Mutating a minibinder against Mucilaginibacter DinB

The target was the damage-inducible protein DinB from Mucilaginibacter.

Target sequence: MENNQIKQQVNHAVEGFTSSASILNHWQGHRRLTRLVIEAFPEEELFNYAIGGMRPFAVMVHEMISIADAGIQDLFHNTSTPLAELSHHSGKCFACTKEEVLNLWDDVTHKIDTLWPLVPQQRFHEMMLAFGKFEGITSDLVLYWIDNEIHHRGQGYVYLRSLEIEPPAFWARY

Starting binder sequence: MSELAKKMIDKLAKAILAKLKAAGVSSMSYEKAFDIADVYLDTQGKKGKEQSDEEIDAQAQELVDLILENKDYLGLKDDN

The two are predicted to dock like this:
């Protein structure tokens, strides 16, 4: 009994700091909170409100969706979608309603959930060329995708507060 | 890793391999199926929890459908 407990503790320490499952759960927790922020915007302001020469929040959300969608597909397929081919750079109409934005968000969330278990675990330790431009260790690039979403969600909080709208609690991602 | 977790991952991995074989794909190694099962159960919060044969079968079917859809990128070959 005690020897098995000690063996499990030693195995935990040797397995490293975190796991790919833990990173996925971290990312999806943040994505759930970002979704609540999108929902909190009135539709007009989602597409048109901006502060200080920054972009409307819908444009930031398009960037988040485009990066996550290309990122998860490139992670799984071991490919590199050129930056100019990402949908937020293509000039195509992204979405015309809040409902469409949320549906696109959910499509990417689902794609992340379905592809993640299939990614070879060694791939996270290899070099990747994200979007034809950003070279780094794959796990670091995944963190960049997550950081981008968190960064722009923070801008969304500022927008909501300036509109006198109460944003979701920061800890609601748990 | 607990013995229960290893048991559940092994059961799911074997179910994945059995379903792949029935679909004409025998090229996936046990080690790869084990890794897929490990990550999947971990993401679902079910690693280390006893699961019924019916639950394992459903999970294996879901994963096999995704594996077959992505067969070329996983480096898998048809049996002929």
């Amino acid at each position: 009994m005690e020897n098995n407990q000690i063996k499990q503790q030693v195995n935990h320490a040797v397995e490293g700091f975190t796991s790919s499952a833990s990173i996925l759960n971290h990312w999806q927790g943040h994505r759930r909170l970002t979704r609540l922020v999108i929902e909190a915007f009135p539709e007009e302001e989602l597409f048109n409100y901006a502060i200080g020469g920054m972009r409307p929040f819908a444009v930031m959300v398009h960037e988040m969706i485009s990066i996550a969608d290309a990122g998860i597909q490139d992670l799984f397929h071991n490919t590199s979608t050129p930056l100019a081919e990402l949908s937020h750079h293509s000039g195509k109409c992204f979405a015309c309603t809040k409902e469409e934005v949320l549906n696109l968000w959910d499509d990417v969330t689902h794609k992340i959930d379905t592809l993640w278990p299939l990614v070879p675990q060694q791939r996270f330790h290899e070099m990747m060329l994200a979007f034809g431009k950003f070279e780094g260790i794959t796990s670091d690039l995944v963190l960049y995708w997550i950081d981008n979403e968190i960064h722009h969600r923070g801008q969304g909080y500022v927008y909501l507060r300036s509109l006198e709208i109460e944003p979701p609690a920061f800890w609601a991602r748990y | 890793m607990s013995e229960l977790a290893k048991k559940m991952i092994d059961k799911l991995a074997k179910a994945i391999l059995a379903k792949l074989k029935a679909a004409g794909v025998s090229s996936m190694s046990y080690e790869k199926a084990f890794d897929i099962a490990d990550v999947y159960l971990d993401t679902q919060g079910k690693k280390g929890k006893e699961q019924s044969d019916e639950e394992i079968d459903a999970q294996a079917q879901e994963l096999v459908d995704l594996i077959l859809e992505n067969k070329d990128y996983l480096g898998l070959k048809d049996d002929n």

All structures and binding outcomes described here were predicted by computation, and none was measured.

1. The model suggested that V39I left affinity for the target lower than before. In the starting design, the first parent, V39 on binder helix 2 rested against target P117 and Q121. Isoleucine is only one carbon larger, yet the mutant could not be placed reliably on the target. The site may have had little room to spare, and valine stayed.

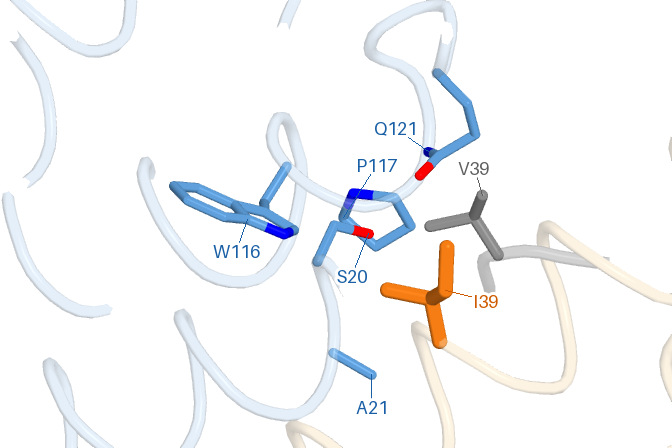
Binder mutation V39I is shown with the old side chain in gray, the new one in orange, and target S20, A21, W116, P117 and Q121 in blue. Dashes in these pictures mark polar contacts in a single prediction; the text follows the consensus of the predictions, so the two can differ.

2. For the S2E+D42E mutant, predicted affinity stayed about level with the parent's. Binder position 2, in a loop, had no lasting contact with the target in either form. On helix 2, E42 kept the aspartate's contact with target A21 and added a hydrogen bond to target S19, while binder V39 lost touch with target Q121. Gain and loss may have cancelled, and neither mutation was kept.

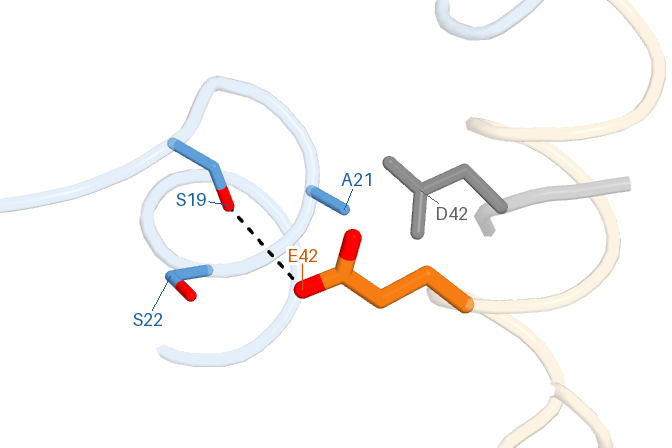
Binder mutation D42E is shown beside target S19, A21 and S22.

3. Following D42Y+Y73K, the binder was expected to hold the target far less tightly. In the parent, D42 had touched target A21, and Y73 on helix 3 had lain against target F76 and H77. The mutant gave no dependable binding geometry and was dropped. A bulky ring at 42 may have crowded the interface, or lysine may have been a poor substitute for a ring beside two aromatic residues.

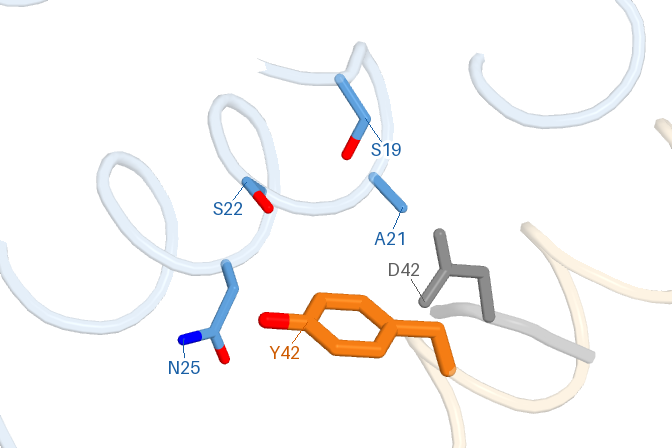
Binder mutation D42Y is shown with target S19, A21, S22 and N25.

4. After T43Y+L66F, the binder showed a predicted loss in affinity relative to the parent. Binder T43 on helix 2 had sat against target A21 and L24, and binder L66 on helix 3 against target T114. Both mutations put large rings where smaller side chains already reached the target, so crowding was plausible, although the mutant's placement was too uncertain to confirm it. The parent stayed.

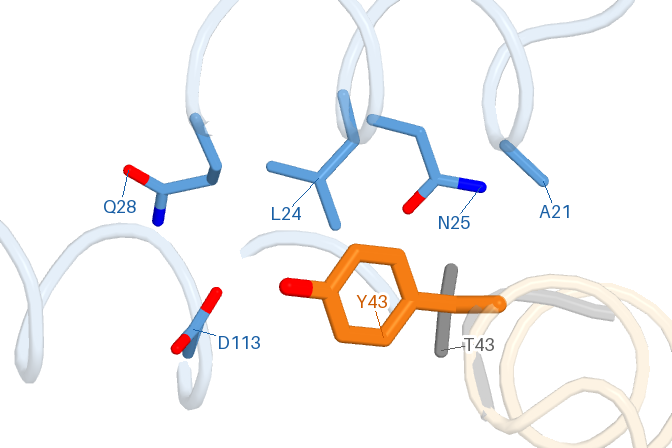
Binder mutation T43Y is laid onto the parent's pose, with target A21, L24, N25, Q28 and D113.

5. With M1S, binding to the target held roughly steady, according to the model. Neither methionine nor serine made a persistent target contact from the binder's N-terminal loop, which probably explained the indifference. The mutation was not carried forward.

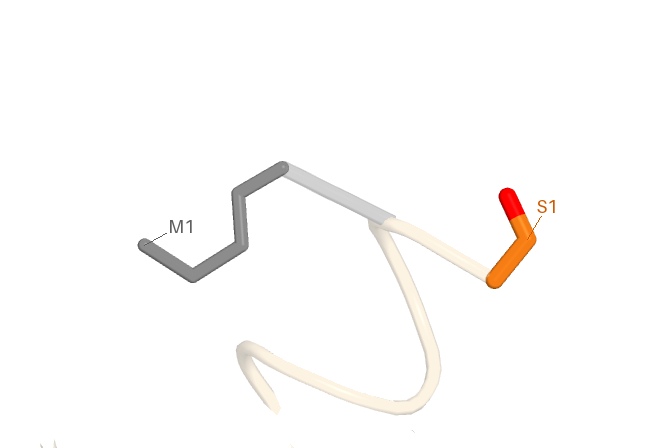
Binder mutation M1S is shown with the parent laid onto the mutant's pose and no target residue near enough to draw.

6. Relative to the parent, Q44K+N70H was predicted to favor complex formation. On binder helix 2, Q44 had lacked a regular partner, whereas K44 formed a salt bridge with target D113. On helix 3, H70 kept the asparagine's contact with target F76 and also reached target L115. Lysine supplied a charge complementary to the aspartate, and the histidine ring offered a broader face to two hydrophobic side chains. Either could have produced the gain, and both passed into the new parent.

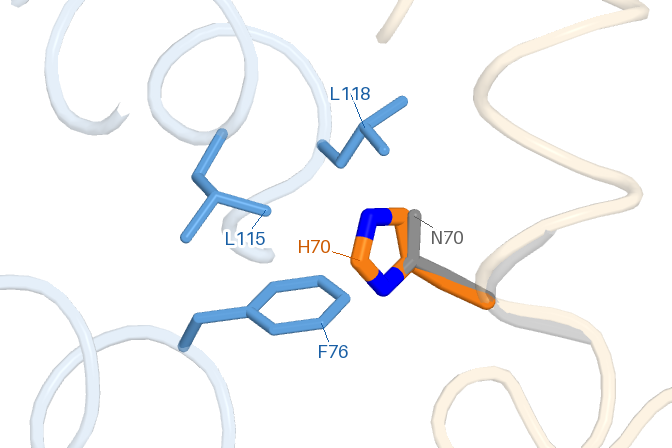
Binder mutation N70H is shown with target F76, L115 and L118, the earlier binder laid onto the mutant's pose.

7. The model suggested that V39R left affinity far lower than before. The binder's compact valine, still against target P117 and Q121, gave way to a long, charged side chain, and no trustworthy arrangement of the complex emerged. As with isoleucine, added size was a possible cause. The mutant was discarded.

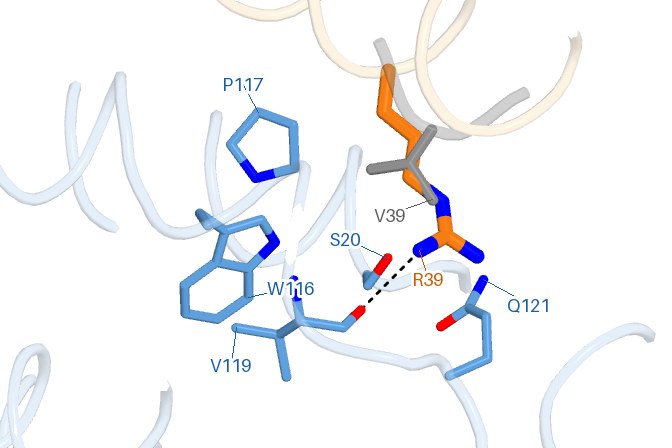
Binder mutation V39R is shown among target S20, W116, P117, V119 and Q121.

8. For the E62K+L66A mutant, computed affinity rose relative to the parent. Both positions lay on binder helix 3. E62 had made no stable target contact, while K62 just grazed target D113. L66 had pressed against target T114, while A66 only brushed target T114 and L118, and binder I67 now settled against that same L118. Reversing the charge near an aspartate may have helped, and the smaller alanine may have let the helix seat better. Their effects could not be separated, and both joined the parent.

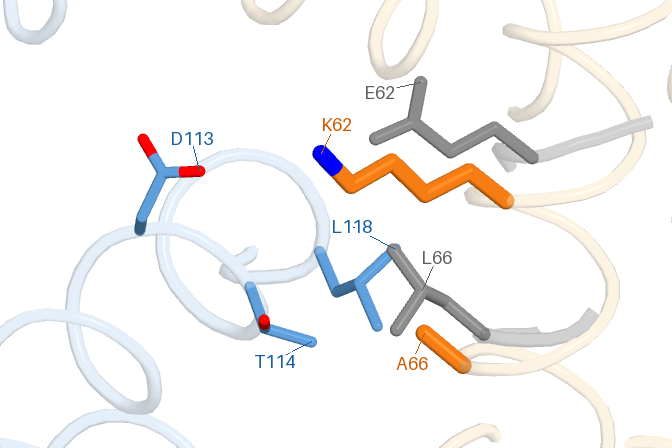
Binder mutations E62K+L66A are shown with target D113, T114 and L118.

9. Following V39R, now made in the updated parent, the binder was expected to bind far less tightly. This time the contacts could be read. Binder R39 retained the valine's packing with target P117 and Q121 and formed hydrogen bonds to Q121 and to the target backbone at P117 and V119. Binder K62 also gained contact with target H110, and binder Y73 a hydrogen bond to the backbone of target F76. These additions did not explain the loss, although fitting a large charged group and stripping away its water may have cost more than they returned. Valine was retained.

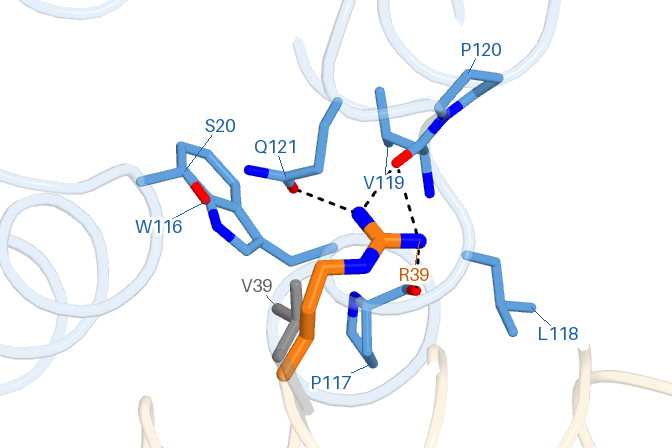
Binder mutation V39R is shown with target S20 and the target stretch from W116 to Q121.

10. After Y73R+L74F, the binder showed a large loss in modelled affinity. On the parent's helix 3, Y73 had leaned on target H77 and L74 on target F76. The mutant could not be positioned with confidence and was set aside. Like the earlier Y73K, Y73R traded a ring for a flexible positive side chain, but each came with a second mutation, so neither could be blamed alone.

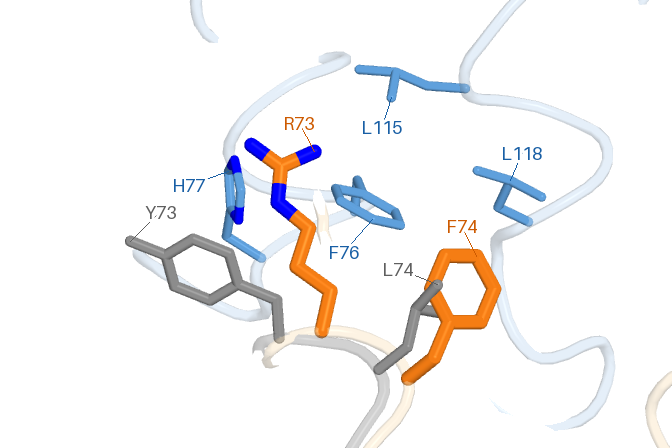
Binder mutations Y73R+L74F are laid onto the parent's pose, with target F76, H77, L115 and L118.

11. With T43S, binding to the target rose sharply, according to the model. Serine on binder helix 2 preserved the threonine's contacts with target A21 and L24 and added a backbone hydrogen bond to target N25. Elsewhere, binder V39 gained packing with target A21, binder K62 with target H110, and binder A66 with target T114. Meanwhile binder V39 left target Q121, and binder H70 left target L115. Removing one methyl group apparently let both helices settle differently. Because it came alone, T43S earned the credit, and it entered the parent.

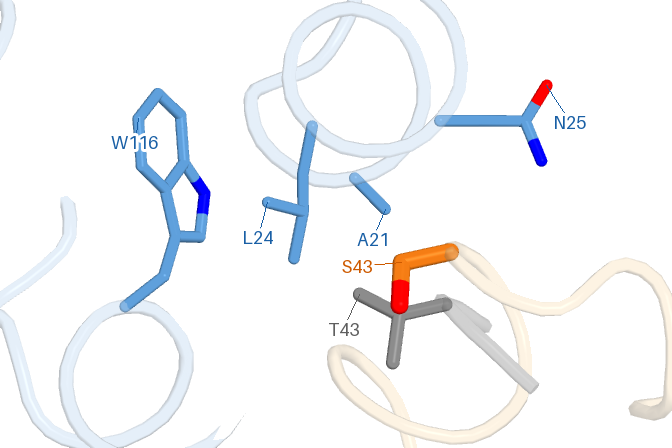
Binder mutation T43S is shown with target A21, L24, N25 and W116.

12. Relative to the parent, I67T+Y73L was predicted to disfavor complex formation strongly. On binder helix 3, I67 had packed against target L118, which the smaller, more polar threonine scarcely reached. Binder L73 still touched target F76 and H77 but lacked the tyrosine's hydrogen bonds to their backbone. Binder L74 picked up target L118, while binder K62 lost target H110. Thinner hydrophobic packing and the missing hydrogen bonds were both plausible causes, and the parent was unchanged.

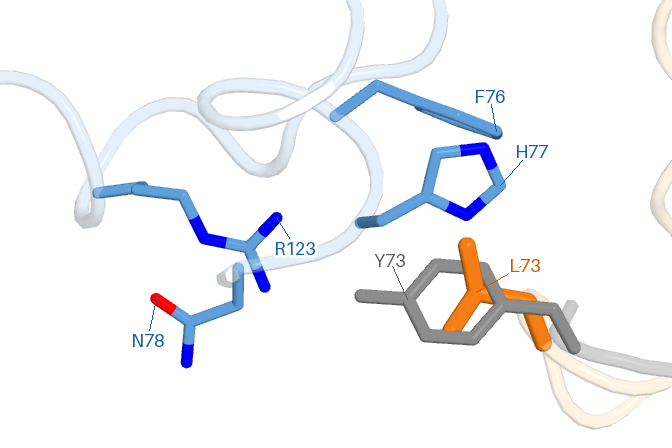
Binder mutation Y73L is shown with target F76, H77, N78 and R123.

13. The model suggested that I36N+L63G left affinity far lower than before. On binder helix 2, N36 still met target L118, but with a polar amide in place of isoleucine's hydrocarbon. On helix 3, L63 had lain against target P117, and glycine gave up that contact. Both mutations withdrew hydrophobic surface from the same patch, and glycine may also have loosened the helix. Neither was kept.

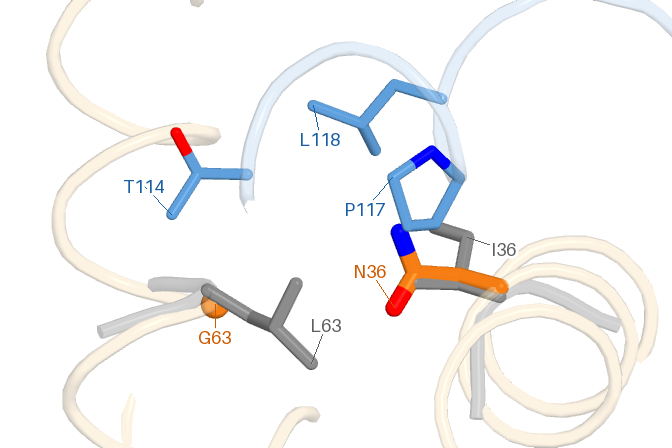
Binder mutations I36N+L63G are shown with target T114, P117 and L118.

14. For the V39W mutant, predicted affinity fell steeply relative to the parent. Binder V39 had by now nestled against target A21 and P117, and with tryptophan there the model found no convincing complex. Aliphatic, charged and aromatic replacements had all fared worse, and all were larger than valine, which pointed to limited space. Valine again stayed.

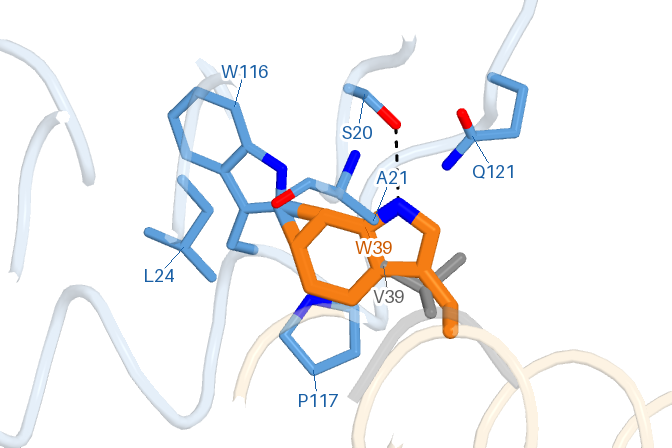
Binder mutation V39W is shown with target S20, A21, L24, W116, P117 and Q121.

15. Following G45N+Y73F, the binder was expected to grip the target far less tightly. G45, in the binder loop after helix 2, had only skimmed target N25. Binder Y73 had packed against target F76 and H77 and hydrogen-bonded to their backbone. Phenylalanine lacks the tyrosine hydroxyl, and asparagine allows a loop less freedom than glycine, so either change could have mattered. The mutant's own contacts remained uncertain, and it was dropped.

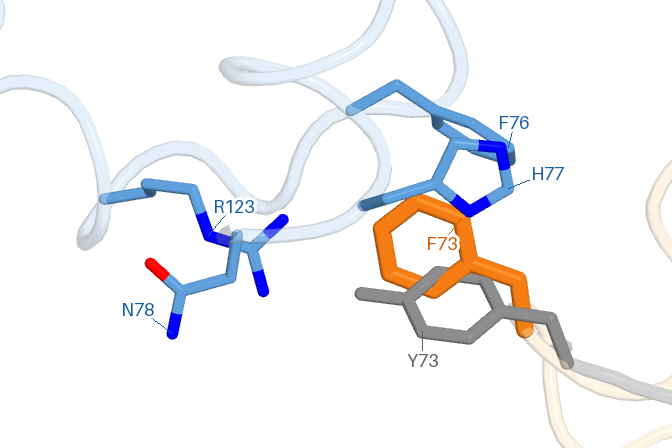
Binder mutation Y73F is laid onto the parent's pose, with target F76, H77, N78 and R123.

16. After K62Y+H70M, the binder showed a large computed loss in affinity. On the parent's helix 3, K62 had lain along target H110 and T114 and formed a salt bridge with target D113, while H70 had touched target F76. Tyrosine could not supply the charge, nor methionine the ring. With no reliable structure for the mutant, these remained possible explanations only, and the parent stood.

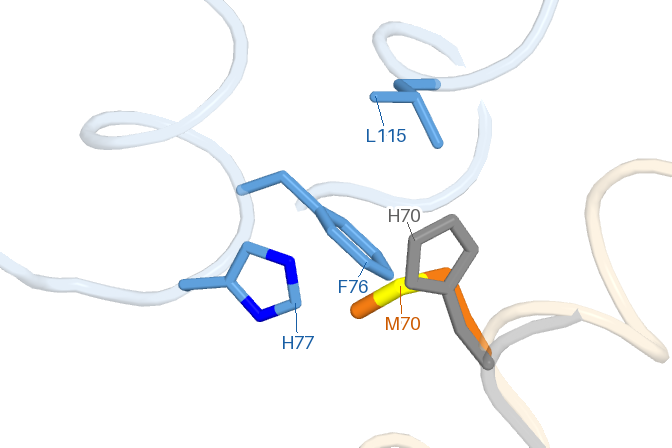
Binder mutation H70M is laid onto the parent's pose, with target F76, H77 and L115.

The best design overall was mutant 11, which carried T43S+Q44K+E62K+L66A+N70H. It was predicted to bind far better than the starting design, and its interface was modelled with confidence.

Final binder sequence: MSELAKKMIDKLAKAILAKLKAAGVSSMSYEKAFDIADVYLDSKGKKGKEQSDEEIDAQAQKLVDAILEHKDYLGLKDDN

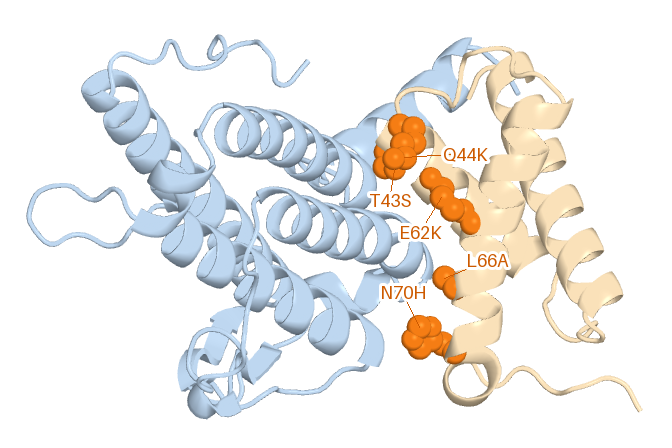
The whole final complex is shown with the target in pale blue, the binder in pale orange, and the side chains that differ from the start as orange spheres.

Against this target, the predictions favored an interface carried by binder helices 2 and 3, with a hydrophobic center. Binder I36 and I67 covered target L118, while binder V39, Y40 and L63 gathered around target P117. Beside this patch, they favored lysines at binder positions 44 and 62, both paired with target D113, although each arrived with a second mutation. Binder H70, Y73 and L74 met target F76, and the tyrosine offered both a ring for packing and hydrogen bonds to the backbone of target F76 and H77.

Where the helices approached the target closely, the predictions favored small binder side chains: valine at 39, serine at 43 against target A21, L24 and N25, and alanine at 66 against target T114. Single mutations supported the first two, whereas the alanine was tested only in a pair. The clearest thing to avoid was a larger residue at binder position 39, even one that added hydrogen bonds. On the less direct evidence of double mutants, the predictions also disfavored large rings at 43 and 66, polar residues or glycine at 36, 63 and 67, and replacement of the binder's K62 or Y73.